# Substitutions in a nanobody against a Myxococcia carrier domain-containing protein

The target is a carrier domain-containing protein from Myxococcia, possibly a single domain of it: MIDPVTLSWYTMSTSKTKTNETDSPLLIMVEHMDRDQTIQKIKEIIAETSKLGINADEVGDEPNVVTRLGLQSTQILEITVELENEFGIEFEDTEITEELWTSVGSLADGITAKKG

The starting nanobody, numbered sequentially along its chain: QVQLVETGGGLVQAGGSLRLSCATSGFTGGIAIRGWYRQAPGKERELVASISFRGTINYADSVKGRFTISRDNAKNTISLEMNSLKPDDTAVYYCNIRDLLNPGDNNWGQGTQVTVSS

Co-folded model of the target and the binder:
């Protein structure tokens, strides 16, 4: 389904006369930019909330983010609350799992699923 | 190693009450669901009541209004108060901790028998 904010006019055509339509490349870009933007915001929140003295880029994309950064359960809960607030979502208690917390990518996918 | 010990089971007449207790040792995780399950002869083990790390409580439909789960963090215990017991509540009752960040651990007690006579 098309995101109504971004998708009213997603055709581009070229001819000897101009058209007012935007073509499908914007639809593809919107999905990528939303996930990439979500990941960047997650990294910012992890860096700020964890108090580890790292910047967002140092959070990294690699798996095992909890172990790799040495995050404690209290930090994980605090970060989870900040993510819920930022993205306007609420995880079920049973969703705050090792699977969700595998990587910033898995967190982004979980957030996207909740925004629904 | 996590150890869970259930107590408080026994034989009771229909309409009676029991209070189960589950003592926990060796568990240090912060993101867990604690609960009571039961298994009657010939049936699958089923959730009775759970309480999450955030305090969210869930009950099976068959026990709502009759059973109450509670947690005492100072004693590291969870309890199940069972009122208005019915013969259908007859089962072995198990305490469980599900560590959501370490799902490979199976944290079950040995169980306590509850028998409700008609």
């Amino acid at each position: 389904m098309i995101d109504p904010v971004t998708l009213s006019w997603y055709t581009m055509s070229t001819s000897k006369t101009k058209t007012n339509e935007t073509d499908s490349p914007l639809l593809i870009m919107v999905e990528h930019m939303d996930r990439d933007q979500t990941i960047q915001k997650i990294k910012e929140i992890i860096a700020e909330t964890s108090k580890l003295g790292i910047n967002a880029d140092e959070v990294g994309d690699e798996p095992n983010v909890v172990t790799r950064l040495g995050l404690q359960s209290t930090q994980i809960l605090e970060i989870t609350v900040e993510l819920e607030n930022e993205f306007g979502i609420e995880f079920e208690d049973t969703e705050i799992t090792e699977e969700l917390w595998t990587s910033v990518g898995s967190l982004a996918d979980g957030i996207t699923a909740k925004k629904g | 190693q996590v150890q869970l010990v259930e107590t408080g089971g026994g034989l009771v007449q229909a309409g009676g009450s029991l209070r189960l207790s589950c003592a926990t040792s060796g568990f240090t995780g912060g993101i867990a669901i604690r609960g009571w399950y039961r298994q009657a002869p010939g049936k699958e083990r089923e959730l009775v009541a759970s309480i999450s790390f955030r305090g969210t409580i869930n009950y099976a439909d068959s026990v709502k209004g009759r059973f109450t789960i509670s947690r005492d963090n100072a004693k590291n215990t969870i309890s199940l108060e069972m009122n208005s017991l019915k013969p259908d509540d007859t089962a072995v009752y198990y305490c469980n901790i599900r560590d959501l960040l370490n799902p490979g651990d199976n944290n079950w007690g040995q169980g306590t028998q509850v028998t409700v006579s008609s």

All structures and binding changes here are computational predictions, not laboratory observations.

## F53Y

Phe53, in the binder's CDR2, lay against the target's Leu77, Asp93 and Ile96. After F53Y, the binder showed a large predicted loss in affinity relative to the parent, the best design so far. The mutant could not be placed reliably on the target. Tyrosine adds only a hydroxyl, which may have lacked room or a polar partner beside these hydrophobic side chains.

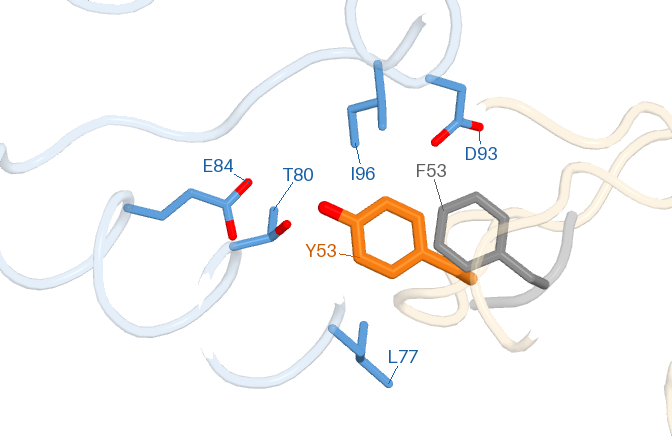
F53Y near target Leu77, Asp93 and Ile96, with the old side chain gray, the new one orange and target residues blue. In every panel, a dashed line is a polar contact in that particular model; the discussion ignores those that don't recur across predictions.

## I33V

Ile33, in CDR1, rested on the target's Thr94. Predicted binding after I33V was sharply reduced, and no dependable complex emerged. Valine is one carbon shorter, so that extra reach may have been needed to meet Thr94 or support the neighbouring binder loops.

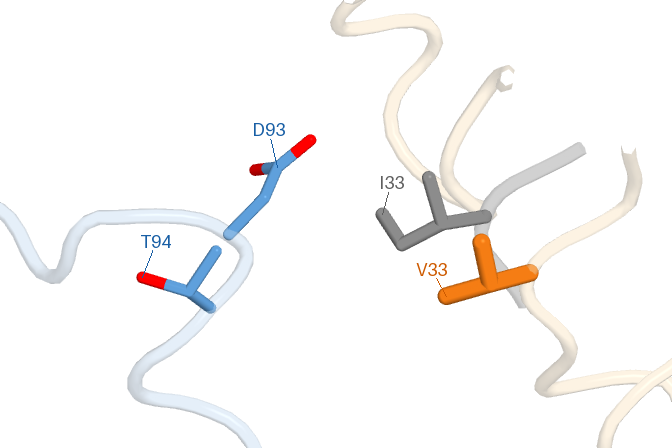
I33V beside target Asp93 and Thr94.

## P103I

Pro103, in CDR3, only grazed the target's Glu98. With P103I, computed binding went down, and the mutant's position on the target was uncertain. So light a contact hardly explains the loss; proline's ring may instead have helped hold CDR3 in shape.

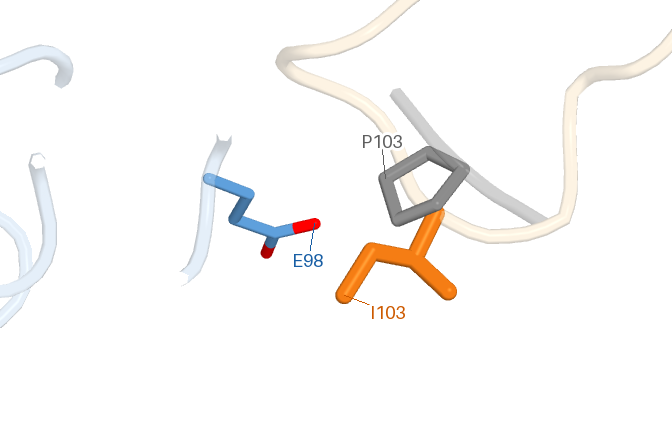
P103I beside target Glu98.

## L100T

Leu100, in CDR3, packed against the target's Thr97 and formed a backbone-to-backbone hydrogen bond with Glu98 in the same target loop. The predicted binding outlook for L100T was strongly negative. No reliable binding arrangement was found. Threonine is shorter, more polar and branched next to the backbone, and probably could not reproduce leucine's fit.

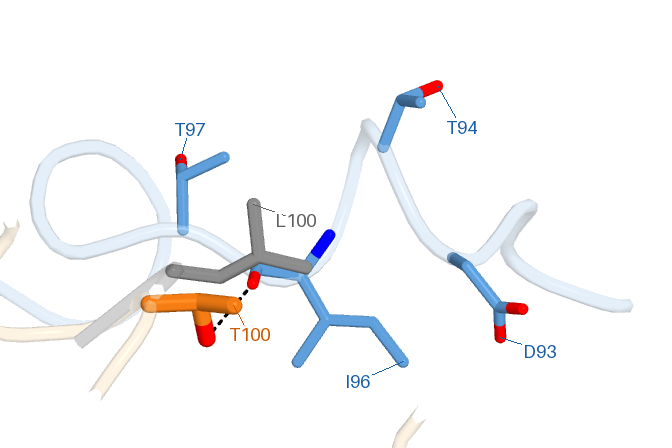
L100T near target Asp93, Thr94, Ile96 and Thr97.

## G29S

Gly29, in CDR1, had no consistent contact with the target. Predicted affinity following G29S turned out higher, and this mutant became the parent. Ser29 brushed the target's Ser73, while the binder's Leu100 gained packing against Thr94. Serine allows fewer backbone conformations than glycine, so a steadier CDR1 may have mattered more than the faint new contact.

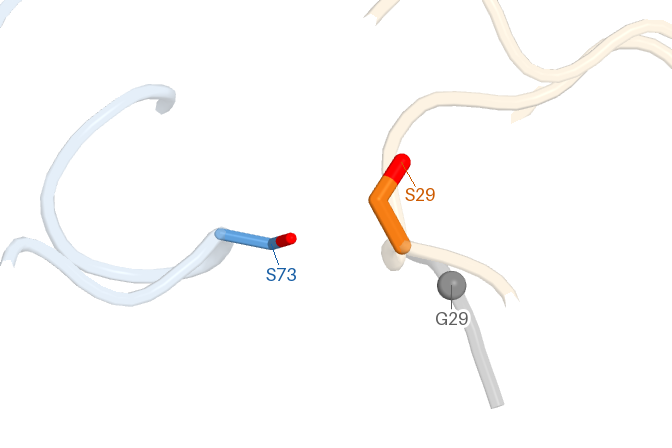
G29S beside target Ser73.

## L100G

The binder's Leu100 now touched the target's Thr94 and Thr97 and retained its backbone bond to Glu98. After L100G, the binder was expected to lose much of the parent's affinity. The mutant had no well-defined position on the target. Glycine can still make a backbone hydrogen bond, but it removes the packing side chain and probably loosened the loop.

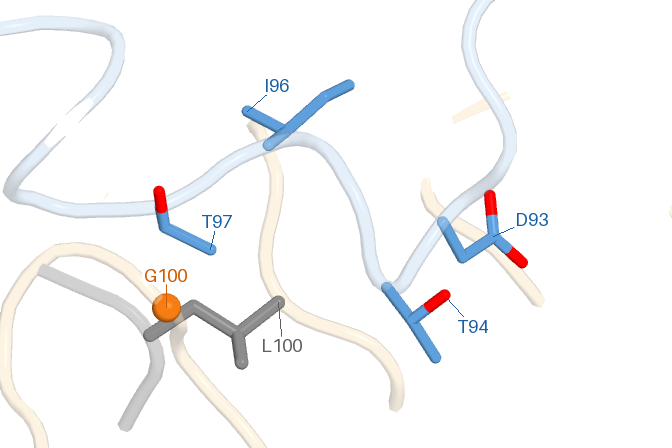
L100G near target Asp93, Thr94, Ile96 and Thr97.

## L100S

L100S put a small polar residue in place of the binder leucine lying across the target's Thr94 and Thr97. Modelled binding was greatly reduced, again without a trustworthy complex. As with threonine, a hydroxyl appeared to be poor compensation for leucine's nonpolar surface.

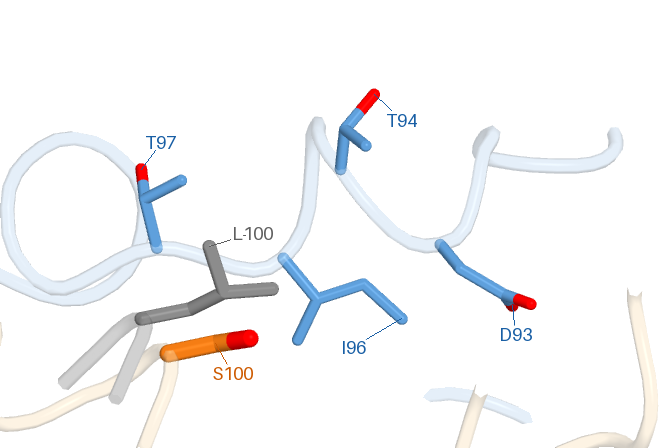
L100S near target Asp93, Thr94, Ile96 and Thr97.

## L101M

Leu101, in CDR3, packed against the target's Thr97. With L101M, predicted binding went up, and the substitution joined G29S in the parent. Met101 reached both Thr97 and Glu98, although the binder's Ile31 lost contact with the target's Ile96. Methionine is unbranched and flexible, which probably let it follow the target loop more closely.

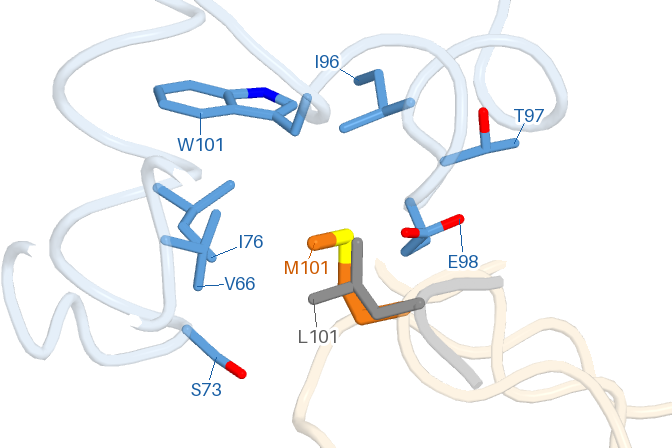
L101M among target residues including Ile76, Thr97, Glu98 and Trp101.

## L100I

L100I exchanged the binder's Leu100, still against the target's Thr94, Thr97 and Glu98, for its isomer. The computed binding outlook was strongly negative, and the mutant's placement was unresolved. Isoleucine matches leucine in size and is similarly hydrophobic, but branches one carbon nearer the backbone. Shape therefore seemed to matter here, beyond hydrophobicity alone.

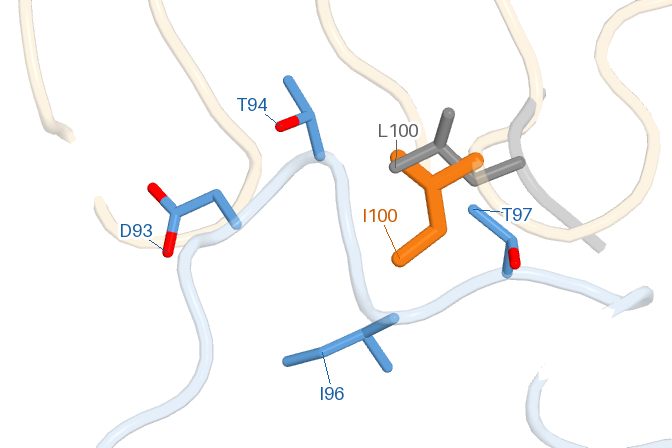
L100I laid onto the parent's pose, near target Asp93, Thr94, Ile96 and Thr97.

## I31T, R54K and L100F

In the binder, Ile31 of CDR1 lay against the target's helical Ser73, Ile76 and Leu77. Arg54 of CDR2 formed salt bridges with the target's Glu84 and Asp93, packed against Asp93 and hydrogen-bonded to the Phe91 backbone. Leu100 held its contacts with Thr94, Thr97 and Glu98.

Predicted affinity following I31T, R54K and L100F together turned out far lower, with no credible complex. A polar group on a hydrophobic patch, a differently shaped positive group and a bulky ring could each have hurt, and this mutant could not separate their effects.

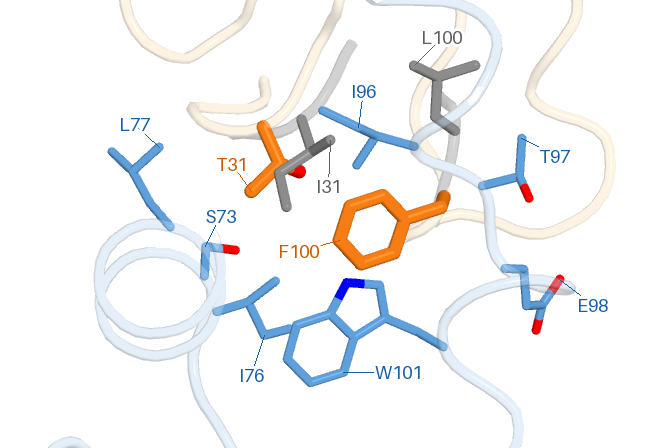
L100F and I31T near target residues including Ile76, Leu77, Ile96 and Thr97.

## G30V, T56S and I57L

Gly30, in CDR1, hydrogen-bonded through its backbone to the target's Ser73. In CDR2, Thr56 hydrogen-bonded to the target's Asp93, while Ile57 made no lasting contact. After G30V, T56S and I57L, the binder showed a predicted gain in affinity, and all three entered the parent.

Val30 kept the backbone bond and added packing against Ser73 and Thr74. Ser56 only skimmed Asp93, and Leu57 still had no steady partner. Elsewhere, the binder's Ile31 regained the target's Ile96, Met101 reached the target's Ile76 and Trp101, and Leu100 lost Thr94. The broader packing plausibly outweighed the lost hydrogen bond, but no single substitution could be credited.

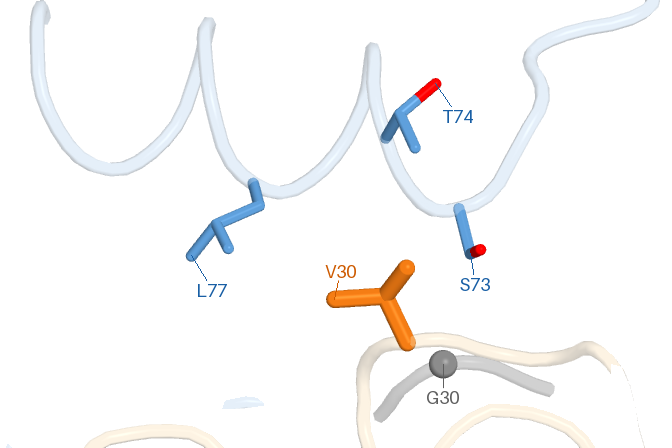
G30V beside target Ser73, Thr74 and Leu77.

## L100R

In the new parent, Leu100 retained its packing on the target's Thr97 and its backbone bond to Glu98. Predicted binding after L100R was much reduced.

Arg100 kept both contacts, packed against Thr94 and hydrogen-bonded to that residue's backbone. The binder's Arg54 also gained a backbone hydrogen bond to the target's Asp93, and Met101 reached Ile96. However, the binder's Ile31 lost the target's Ile76, Leu77 and Ile96. Accommodating arginine may have shifted the binder, trading valuable hydrophobic packing for less useful polar contacts.

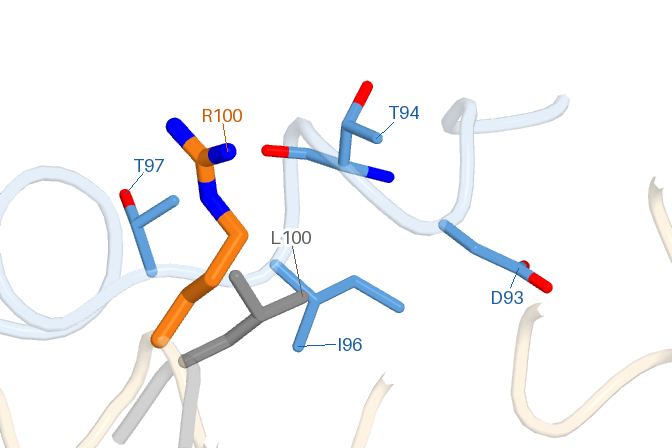
L100R near target Asp93, Thr94, Ile96 and Thr97.

## R54K

The binder's Arg54 bridged the target's Glu84 and Asp93 and bonded to the Phe91 backbone. With R54K alone, computed binding went down. Lys54 kept all the same interactions, so the contacts did not explain the loss. Arginine's broad, flat guanidinium group may engage several oxygens at once with better geometry than lysine's single amine.

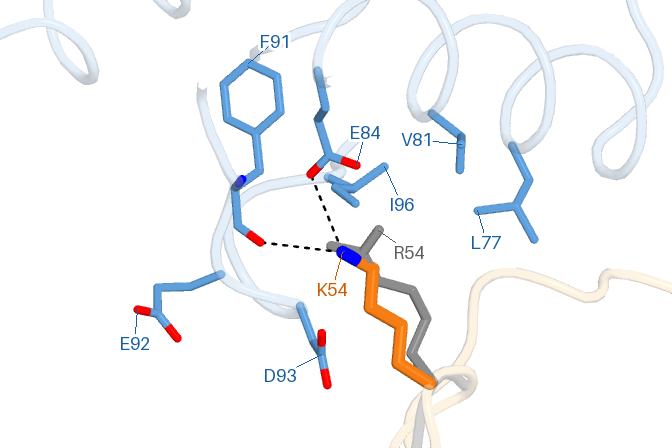
R54K among target residues including Glu84, Phe91 and Asp93.

## S52D

Ser52, in CDR2, hydrogen-bonded to the target's Asp93 and packed against it. The predicted binding outlook for S52D was strongly negative. Asp52 still touched Asp93, bringing two negative charges together, and their repulsion was the likely cause. The binder's Phe53 and Arg54 gained backbone hydrogen bonds to Asp93, while Ile31 lost the target's Leu77.

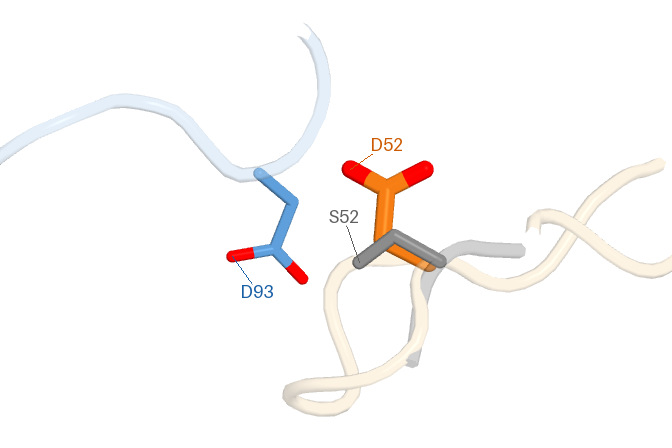
S52D beside target Asp93.

## S52A

S52A removed the hydroxyl through which the binder's Ser52 bonded to the target's Asp93. Predicted affinity turned out essentially unchanged, and the parent was retained. Ala52 still packed against Asp93, and the binder's Arg54 gained a backbone hydrogen bond to it. The serine's bond thus seemed dispensable or replaceable, provided the residue stayed small and uncharged.

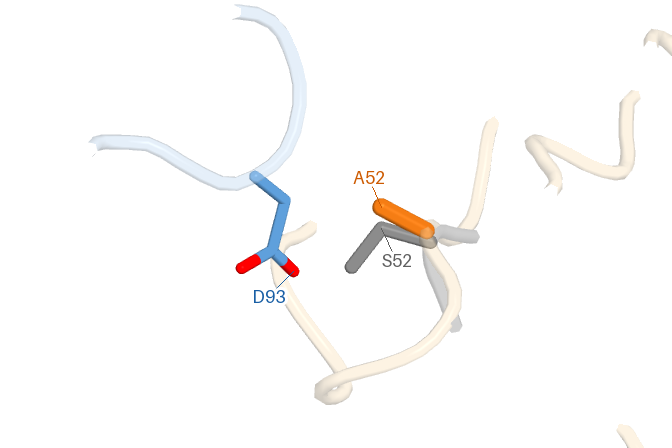
S52A beside target Asp93.

## T28S, S29L and L100Q

Thr28 and Ser29, in CDR1, each lightly touched the target's Ser73, while the binder's Leu100 engaged Thr97 and Glu98. After T28S, S29L and L100Q, the binder showed a large modelled loss in affinity.

Neither Ser28 nor Leu29 held a target contact. Gln100 kept leucine's contacts and added hydrogen bonds to the target backbone at Asp93 and Ile96, and the binder's Arg54 gained a backbone bond to Asp93. Meanwhile, the binder's Val30 lost its bond to Ser73, and Pro103 lost Glu98. The earlier results at position 100 made glutamine a suspect, but the CDR1 substitutions could also have contributed.

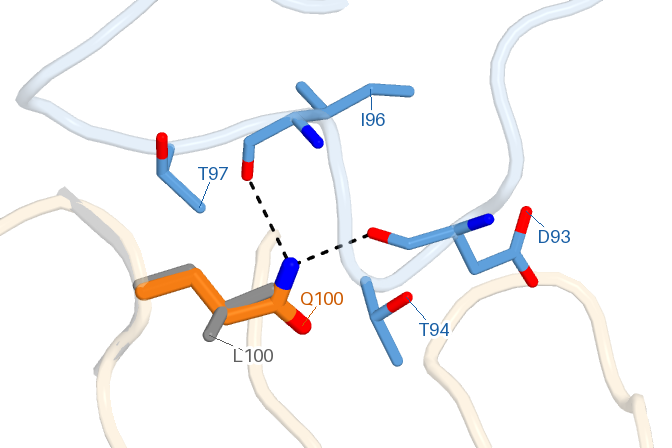
L100Q near target Asp93, Thr94, Ile96 and Thr97.

## M101F

The binder's Met101 lay against the target's Ile76, Thr97, Glu98 and Trp101. Predicted binding after M101F was reduced. Phe101 kept those partners and added Ile96, but the binder's Pro103 lost contact with Glu98. Since methionine had also outperformed leucine, this site probably suited a slender, adaptable chain better than a branched one or a rigid ring.

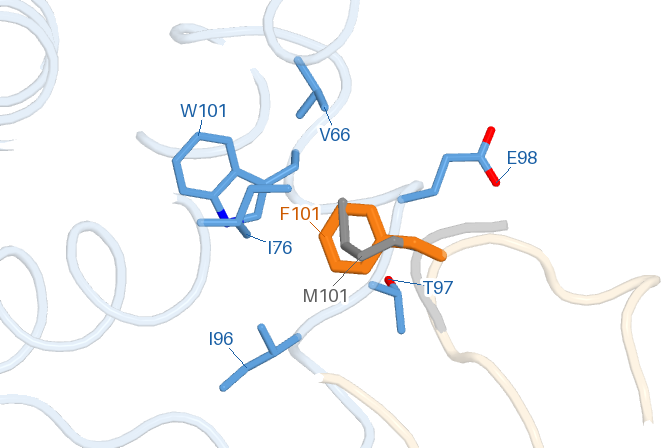
M101F among target residues including Ile76, Ile96, Thr97, Glu98 and Trp101.

## S29E

The binder's Ser29 made only glancing contact with the target's Ser73. With S29E, computed binding stayed about level, and the parent was kept. Glu29 formed a hydrogen bond to Ser73, but at the edge of the interface this may have been worth little more than a bond to water. The tie also fitted the idea that replacing glycine was what had helped here.

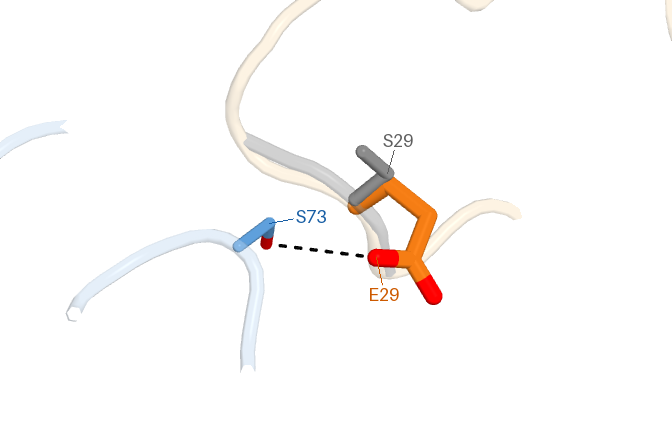
S29E beside target Ser73.

## The best design

The best design carried G29S, G30V, T56S, I57L and L101M. It was predicted to bind far better than the starting nanobody, and its interface was modelled with confidence.

Its sequence: QVQLVETGGGLVQAGGSLRLSCATSGFTSVIAIRGWYRQAPGKERELVASISFRGSLNYADSVKGRFTISRDNAKNTISLEMNSLKPDDTAVYYCNIRDLMNPGDNNWGQGTQVTVSS

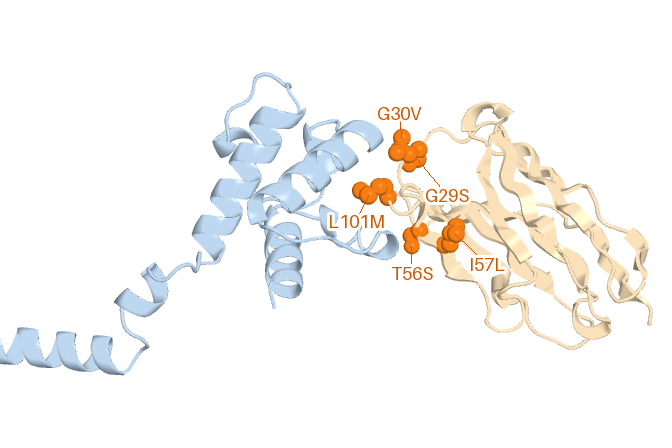
The whole final complex, with the target pale blue, the binder pale orange and side chains that differ from the start shown as orange spheres.

## What this target wants from a binder

The predictions favored close nonpolar packing over the target's Ile76, Leu77 and Ile96, supplied by the binder's Ile31 and Phe53, with no hydroxyl added to that ring. Nearby, Val30 covered the target's Ser73 and Thr74, though it was never tested alone. Binder position 33 preferred isoleucine to valine, and position 29 did better with serine or glutamate than with glycine.

At the target's acidic Glu84 and Asp93, the predictions favored arginine over lysine at binder position 54. Position 52 suited a small neutral residue, serine or alanine, and a negative charge there should be avoided.

Along the target's Thr97 and Glu98, they favored leucine at binder position 100, where every mutant carrying a replacement fared far worse. Flexible methionine did best at binder position 101, reaching the target's Ile76 and Trp101, and proline was worth keeping at 103. Extra contacts alone did not raise predicted affinity, and new hydrogen bonds were a poor trade when hydrophobic packing was lost.